# Interface chemistry of a minibinder against a polyketide cyclase/dehydrase

The starting design was a 68-residue minibinder whose three helices sat against a polyketide cyclase/dehydrase from Microbacteriaceae. All structures and outcomes described here were computed, and none was confirmed by experiment.

Target sequence: MIAEREERAATSRWERRVVVDATVRHPVEAVFPYLSDPTRWHDFAPAVAFRAQIDHGPPRVGTRWMATDRIGPFRIHFIDTLDLLDEGRRVVWLSSAPWNSRVEYACVGSGAQTRIRAEYSGKLSGSLRWQLGWMPDLATHWILAQDFRRLDRLLTERARAAGRWQGRHPPAEAGAEATHEG

Starting design: DKNYDDEEFEQVIFAFLFGNLIIKYKKQGLNGSEIVDEIAKLASEKYGIEVDQEEHAKHKEFLKEVLK

A model of the two together, with the target as the first chain:
């Protein structure tokens, strides 16, 4: 009973264009809040200028964010809508024109690591899609991969700052002697 | 990271996303500065996309150097 309703039928409407798999060396509890909160995206995704929640109250399916991306000299204004939220596991975002896109982040935690699969699909508006050709898909793949590398670095820097603030004295001295011995 | 790295990242994104148009206009004889102007005109006039004037100028210099 899987056949015709399966991914193939749904996928033909939203042509699947870009899939990125990445590992972030931090637990899912640290990683997922960054994927599910658009106001944090500018911290690791340079193309994100800002996101600001429009609808009042805690985020829920249908909640919208005013969105601006910066792409080269351009500032692109649109709406992001939360389409699915499975805490700690999956989140889906819909972006309005001119992106007309869907991105899914799926996370699998494994101790101190999180595997992220980003699945992006969409259609650029009008003749812009024609003029840009295949380059937006390549750029999207590269951007997402870089964003996850930046997220990994961001979380590492914050972990080190927290550790440096809380425990950098006696344990660090003991570790230094052990390091020289090893 | 550094502001310097973020600027390079944005310039690389521009070159990636608009690569086909850059190549097309270069073949038509436009220089890098003119190419950025034509892409900005298309984005602004056809799609109503806001152009940041400071970044516009930076990208003109960037593409002028790259396509020199």
């Amino acid at each position: 009973m899987i056949a015709e309703r399966e991914e193939r039928a749904a996928t033909s409407r939203w042509e699947r264009r870009v899939v990125v798999d990445a590992t972030v060396r931090h637990p899912v509890e640290a990683v997922f809040p960054y994927l599910s909160d658009p106001t944090r995206w500018h911290d690791f995704a340079p193309a994100v200028a800002f996101r600001a929640q429009i609808d009042h109250g805690p985020p829920r399916v249908g909640t919208r964010w005013m969105a601006t991306d910066r792409i080269g000299p351009f500032r692109i204004h649109f709406i992001d809508t939360l389409d699915l939220l499975d805490e700690g596991r999956r989140v889906v975002w819909l972006s309005s024109a001119p992106w007309n896109s869907r991105v899914e982040y799926a996370c699998v935690g494994s101790g101190a690591q999180t595997r992220i699969r980003a699945e992006y699909s969409g259609k650029l508006s009008g003749s812009l899609r024609w003029q840009l050709g295949w380059m937006p898909d390549l750029a999207t793949h590269w951007i997402l991969a870089q964003d996850f590398r930046r997220l990994d670095r961001l979380l590492t820097e914050r972990a080190r700052a927290a550790g440096r603030w809380q425990g950098r004295h006696p344990p660090a001295e003991a570790g230094a002697e052990a390091t020289h011995e090893g | 990271d550094k502001n310097y790295d973020d600027e390079e990242f944005e310039q690389v994104i521009f070159a990636f996303l608009f690569g086909n148009l850059i190549i097309k206009y270069k073949k038509q004889g436009l220089n890098g500065s003119e190419i950025v102007d034509e892409i900005a005109k298309l984005a602004s006039e056809k799609y109503g996309i806001e152009v940041d004037q400071e970044e516009h100028a930076k990208h003109k210099e960037f593409l002028k150097e790259v396509l020199k």

Binder helix 1 lay along a largely nonpolar surface that included target L132, A139, W142 and I143. Helix 2 covered target F74 and reached target L128. The following loop made backbone hydrogen bonds with target P73 and R75, and helix 3 rested on the target's G72–P73 turn. Each trial was made on the current lead, initially the starting design, and every replacement was in the binder.

## Around target F74, L128 and L132

Trial 1 made the replacement L21H in helix 1, where the leucine had packed against target Q131 and L132. Predicted binding was reduced, and the starting design stayed in place. The variant could not be placed reliably on the target, possibly because a polar ring was a poor partner for target L132.

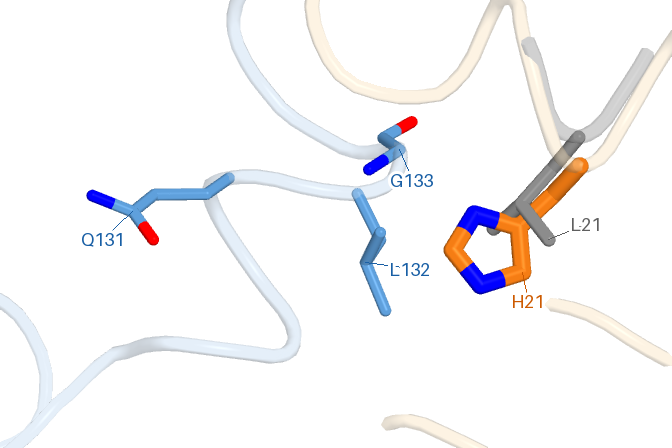
L21H beside target Q131, L132 and G133, with the old side chain in gray, the new one in orange and target residues in blue. In every panel, a dashed line is a polar contact in that particular model; the text follows the consensus of the predictions, so the two can differ.

Trial 2 tested Y47N in helix 2, at a tyrosine that had leaned on target L128. The variant outperformed the start in silico and became the current lead. Asparagine kept that contact and added hydrogen bonds to target S127 and the backbone of L128. A short amide probably suited the polar groups exposed at the beginning of this target helix.

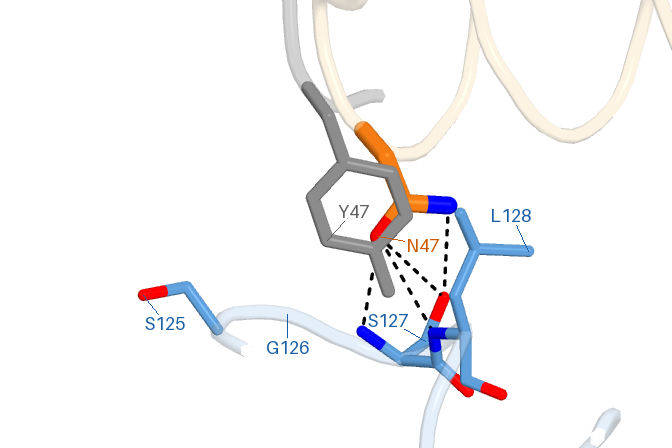
Y47N with target S125, G126, S127 and L128.

In trial 3, I39S replaced a helix 2 isoleucine that had rested against target F74. Predicted binding was greatly reduced, so I39 was retained. No dependable bound arrangement emerged. Serine is small and polar, and it likely removed nonpolar cover from the target's aromatic ring.

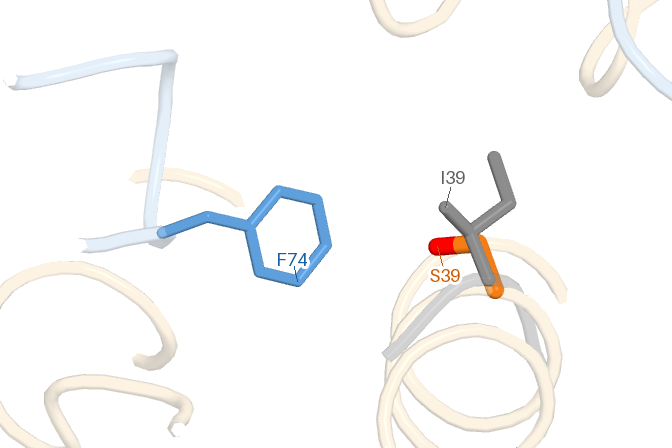
I39S near target F74, with the variant laid onto the earlier design's pose.

Trial 4 introduced L42V in helix 2, where leucine had contacted target L128 and Q131. It underperformed the current lead in silico and was dropped. Valine only grazed target Q131, apparently lacking the reach of leucine. Elsewhere, binder N20 shifted from target M135 to W134, while binder L17 and I49 lost target P136 and I76, respectively.

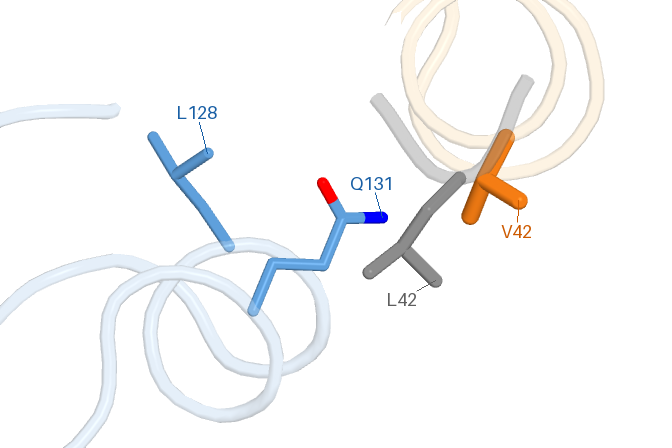
L42V with target L128 and Q131.

## The binder's N-terminal region and helix 3

Trial 5 placed N3E in the opening loop, at a residue with no consistent target contact. Predicted binding was essentially unchanged, and the replacement was not kept. Glutamate lay against target R153 and formed a salt bridge with it. An ion pair on a mobile end may gain little, since water competes for both charges.

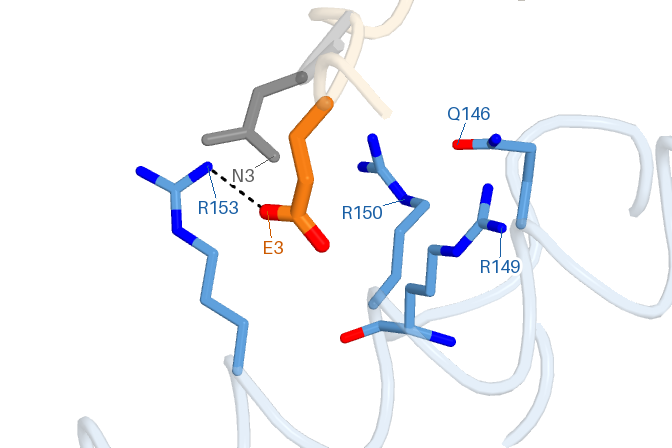
N3E with target Q146, R149, R150 and R153.

In trial 6, H56F changed a helix 3 histidine that had only brushed target P73. The variant underperformed by a wide margin in silico and was discarded. Its position on the target was uncertain. So light an original contact did not explain the loss, although the histidine may have mattered to the binder's own fold.

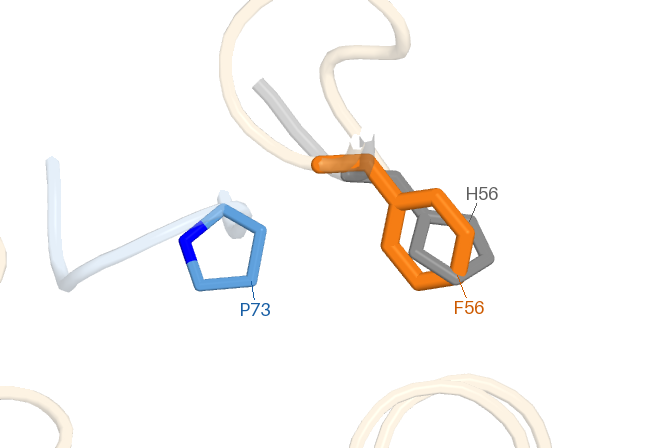
H56F beside target P73.

Trial 7 combined F9W with H56R. The helix 1 phenylalanine had nestled among target P46, W142, I143 and Q146, while the histidine had skimmed target P73. Predicted binding was reduced, and neither replacement went forward. Both new residues kept the old partners. Binder G48 gained a backbone hydrogen bond with target H77 and binder I49 reached target P98, but the salt bridge from binder D6 to target R150 disappeared, as did packing at target G72 and M135. The larger ring may have nudged helix 1, though its effect could not be separated from the arginine's.

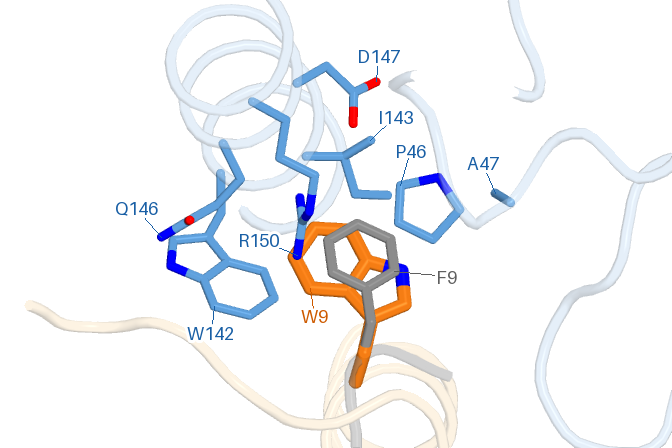
F9W among target residues including P46, W142, I143 and Q146.

## The target strand and the face under helix 1

Trial 8 made the loop replacement E50D. The glutamate had paired backbone to backbone with target R75, packed against it, and hydrogen-bonded to target H77. The variant underperformed in silico, so E50 stayed. Aspartate preserved the hydrogen bonds but lost the packing, and binder N47 lost its bond to target S127 and its packing against L128. Glutamate's extra methylene probably helped seat the loop along the arginine.

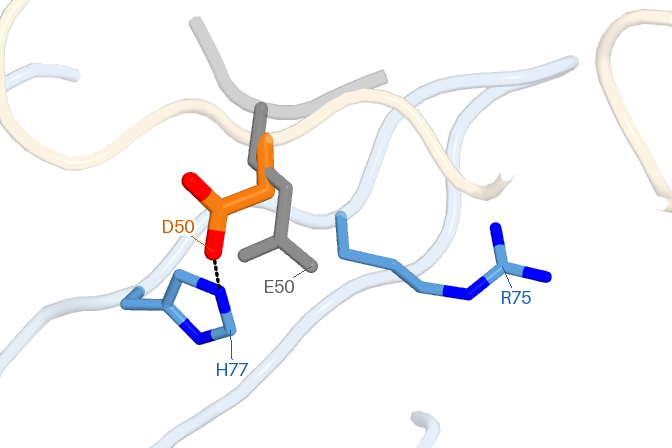
E50D with target R75 and H77.

In trial 9, F18W replaced a helix 1 ring that had bridged target F74 and L132. Predicted binding was reduced, leaving the current lead as it was. Tryptophan held both partners and also reached target I71, but binder L42 came away from target Q131. The added bulk may have disturbed the fit of neighboring helix 2.

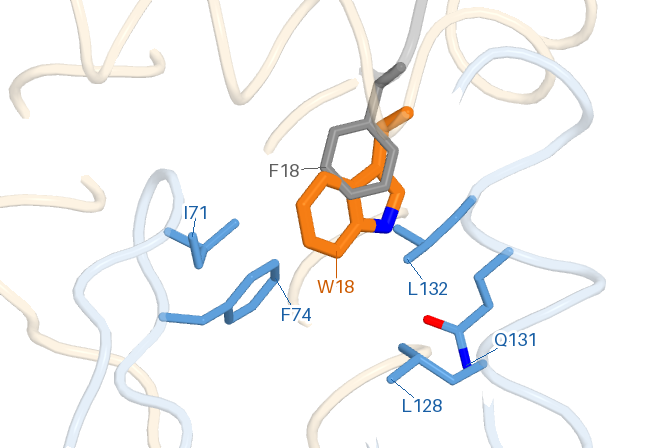
F18W with target I71, F74, L128, Q131 and L132.

Trial 10 tested F16L in helix 1, where phenylalanine had lain against target L138, A139 and W142. Predicted binding was improved, and this variant became the current lead. Leucine touched the same residues, while binder I13 gained target W142 and binder L21 lost target Q131. A smaller nonpolar side chain plausibly let the helix settle better against the target tryptophan.

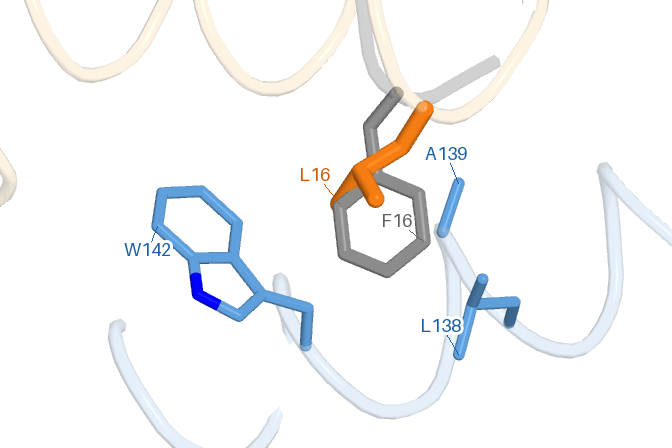
F16L with target L138, A139 and W142.

Trial 11 paired D5E, at a loop residue in faint contact with target R150, with I39W, at the isoleucine against target F74. Predicted binding was sharply reduced, and both were rejected. No reliable complex was obtained. Crowding by tryptophan would fit with the serine result if position 39 needed a medium-sized nonpolar group, but a contribution from D5E could not be excluded.

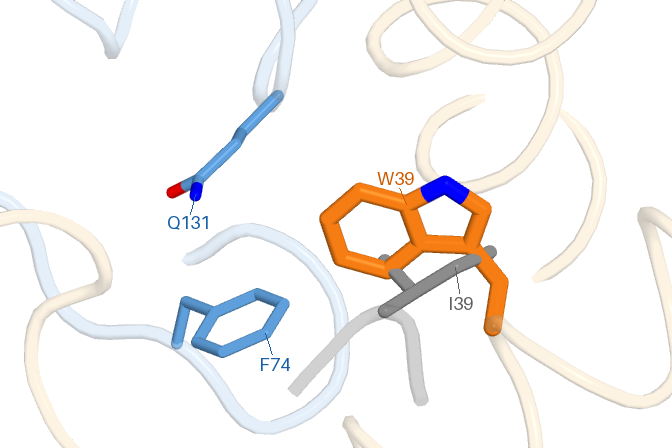
I39W with target F74 and Q131.

Trial 12 joined Y4K to E50D. The loop tyrosine had packed against target Q146 and R149, with hydrogen bonds to R149 and, through backbone, to R150; the glutamate had engaged target R75 and H77. The pair underperformed in silico and was set aside. Lysine found no lasting partner, and aspartate again lost the packing against target R75. Binder N47 stopped packing against target L128, although binder G48 gained a backbone bond to target H77. Since E50D alone had already underperformed, the lysine's share remained unclear.

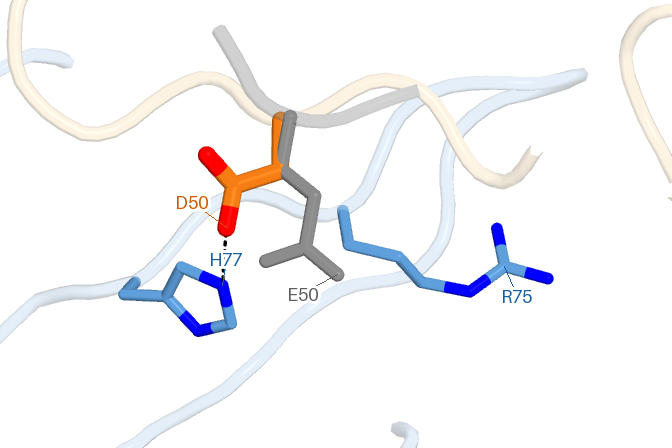
E50D beside target R75 and H77.

## Helix 1 from the target's G72 turn to M135

In trial 13, L17V shortened a helix 1 side chain that had touched target L132 and P136. Predicted binding was about the same, and L17 was kept. Valine contacted target I71 instead, while binder L16 lost target L138 and binder Y4 lost its backbone bond to target R150. The new nonpolar contact may have offset these losses.

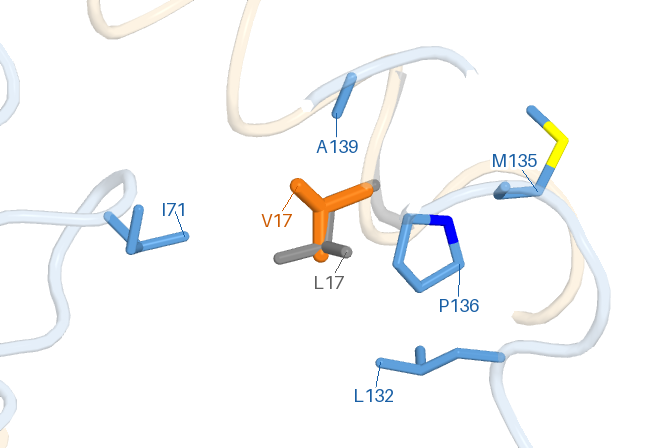
L17V with target I71, L132, M135, P136 and A139.

Trial 14 introduced E10N in helix 1, where glutamate had formed a salt bridge with target R70. Predicted binding was greatly improved, making this the current lead. Asparagine gave up the ion pair, packed against target G72 and hydrogen-bonded to its backbone. Glycine leaves its backbone accessible, and a short neutral amide probably fitted there better than a longer, charged group.

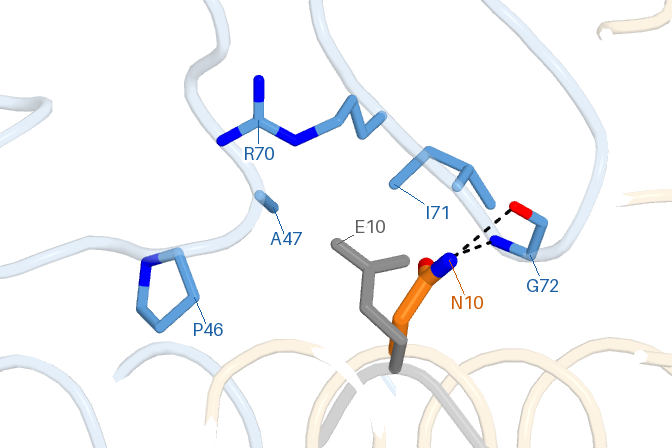
E10N with target P46, A47, R70, I71 and G72.

Trial 15 repeated L17V on the current lead, in which the leucine contacted target L132, P136 and A139. The variant ran level in silico and was not adopted. Valine made only glancing contact with those residues and with target I71 and M135. The position appeared to tolerate either aliphatic side chain, even with looser packing.

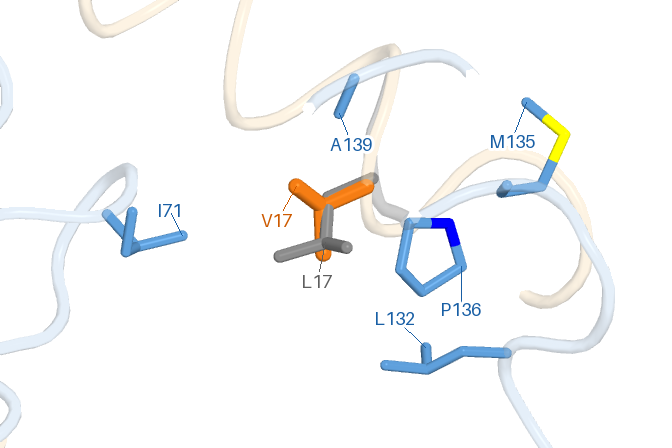
L17V amid target I71, L132, M135, P136 and A139.

Trial 16 combined I13A in helix 1 with A43M in helix 2. The isoleucine had touched target I71, W142 and I143, and the alanine had touched target F74. Together they outperformed the current lead in silico, and both were carried forward. Binder A13 retained only target I143, M43 spanned target F74 and L128, and binder F14 gained target F74. Methionine may have filled spare room while alanine eased the approach of helix 1, but neither was tested alone.

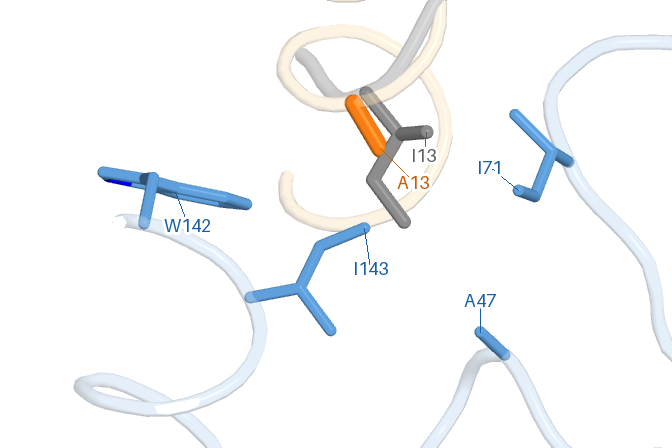
I13A with target A47, I71, W142 and I143.

Trial 17 made V12I and N20G in helix 1. The valine had rested on target W142, and the asparagine had contacted target M135 and hydrogen-bonded to the backbone of L132. Predicted binding was effectively unchanged, so neither was kept. Isoleucine stayed on target W142, whereas glycine lost the hydrogen bond and scarcely reached M135. Either that bond contributed little or the two replacements offset each other.

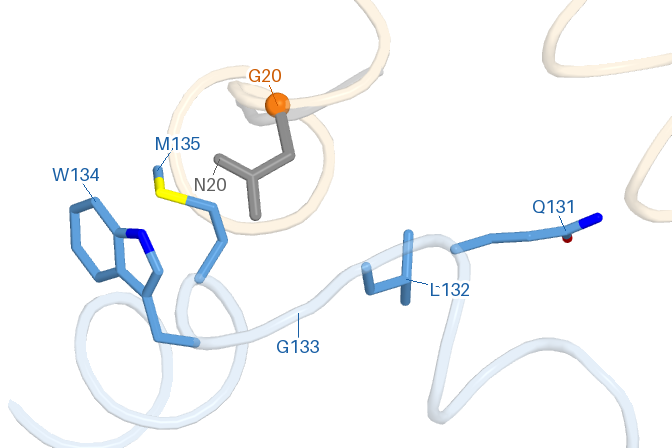
N20G with target Q131, L132, G133, W134 and M135.

In trial 18, Y4H and L21I replaced a loop tyrosine that by then only grazed target R150 and a helix 1 leucine lying against target L132. The variant roughly matched the current lead in silico and was not taken forward. Histidine had no stable target contact, while isoleucine maintained the packing. Set beside L21H, this suggested that nonpolar character mattered more than exact shape at position 21.

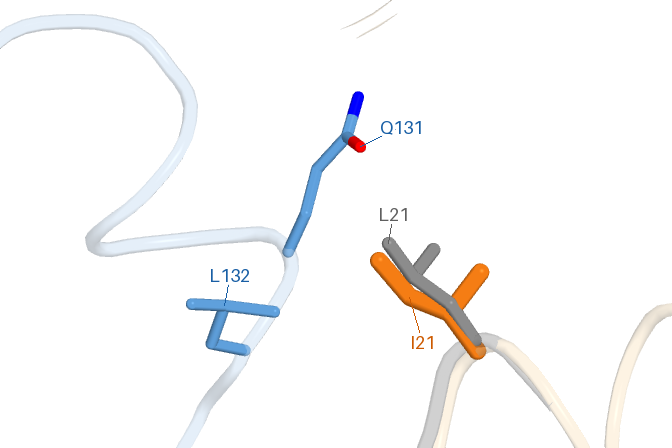
L21I with target Q131 and L132.

## The interface as a whole

The best design came from trial 16 and carried E10N, I13A, F16L, A43M and Y47N. It far outperformed the starting design in silico, and its interface was predicted with confidence.

Final design: DKNYDDEEFNQVAFALLFGNLIIKYKKQGLNGSEIVDEIAKLMSEKNGIEVDQEEHAKHKEFLKEVLK

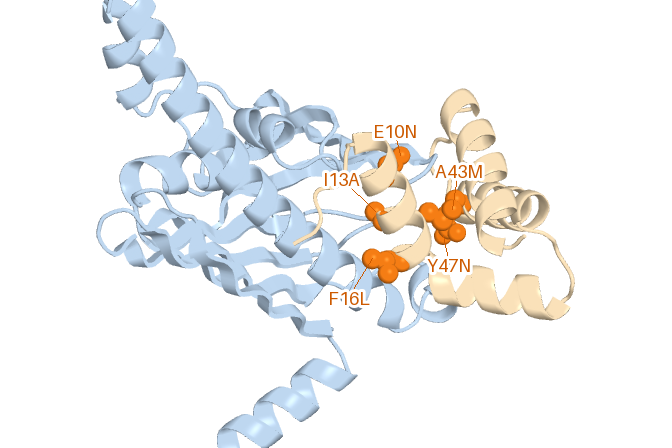
The whole final complex, with the target in pale blue, the binder in pale orange and side chains that differ from the start as orange spheres.

The predictions favored a nonpolar enclosure around target F74, built from binder F14, F18, I39, A40, M43, I49 and V51. Along the target's helical face, they favored phenylalanine at binder position 9, leucine at 16 and aliphatic side chains at 12, 17 and 21, where some variation in shape was tolerated. Alanine at 13 and methionine at 43 were supported only as a pair.

Among polar contacts, the predictions preferred asparagines at binder positions 10 and 47, near the target backbone at G72 and L128. They also preferred glutamate to aspartate at binder position 50, in the loop paired with the target strand at R75. An added salt bridge near the binder's N-terminus brought no predicted gain.

The predictions argued against polar side chains at binder positions 21 and 39, shorter ones at 42 and 50, tryptophan at 18 and phenylalanine in place of H56. Tryptophan at 9 or 39 and arginine at 56 also looked unfavorable, though each was seen only alongside another replacement.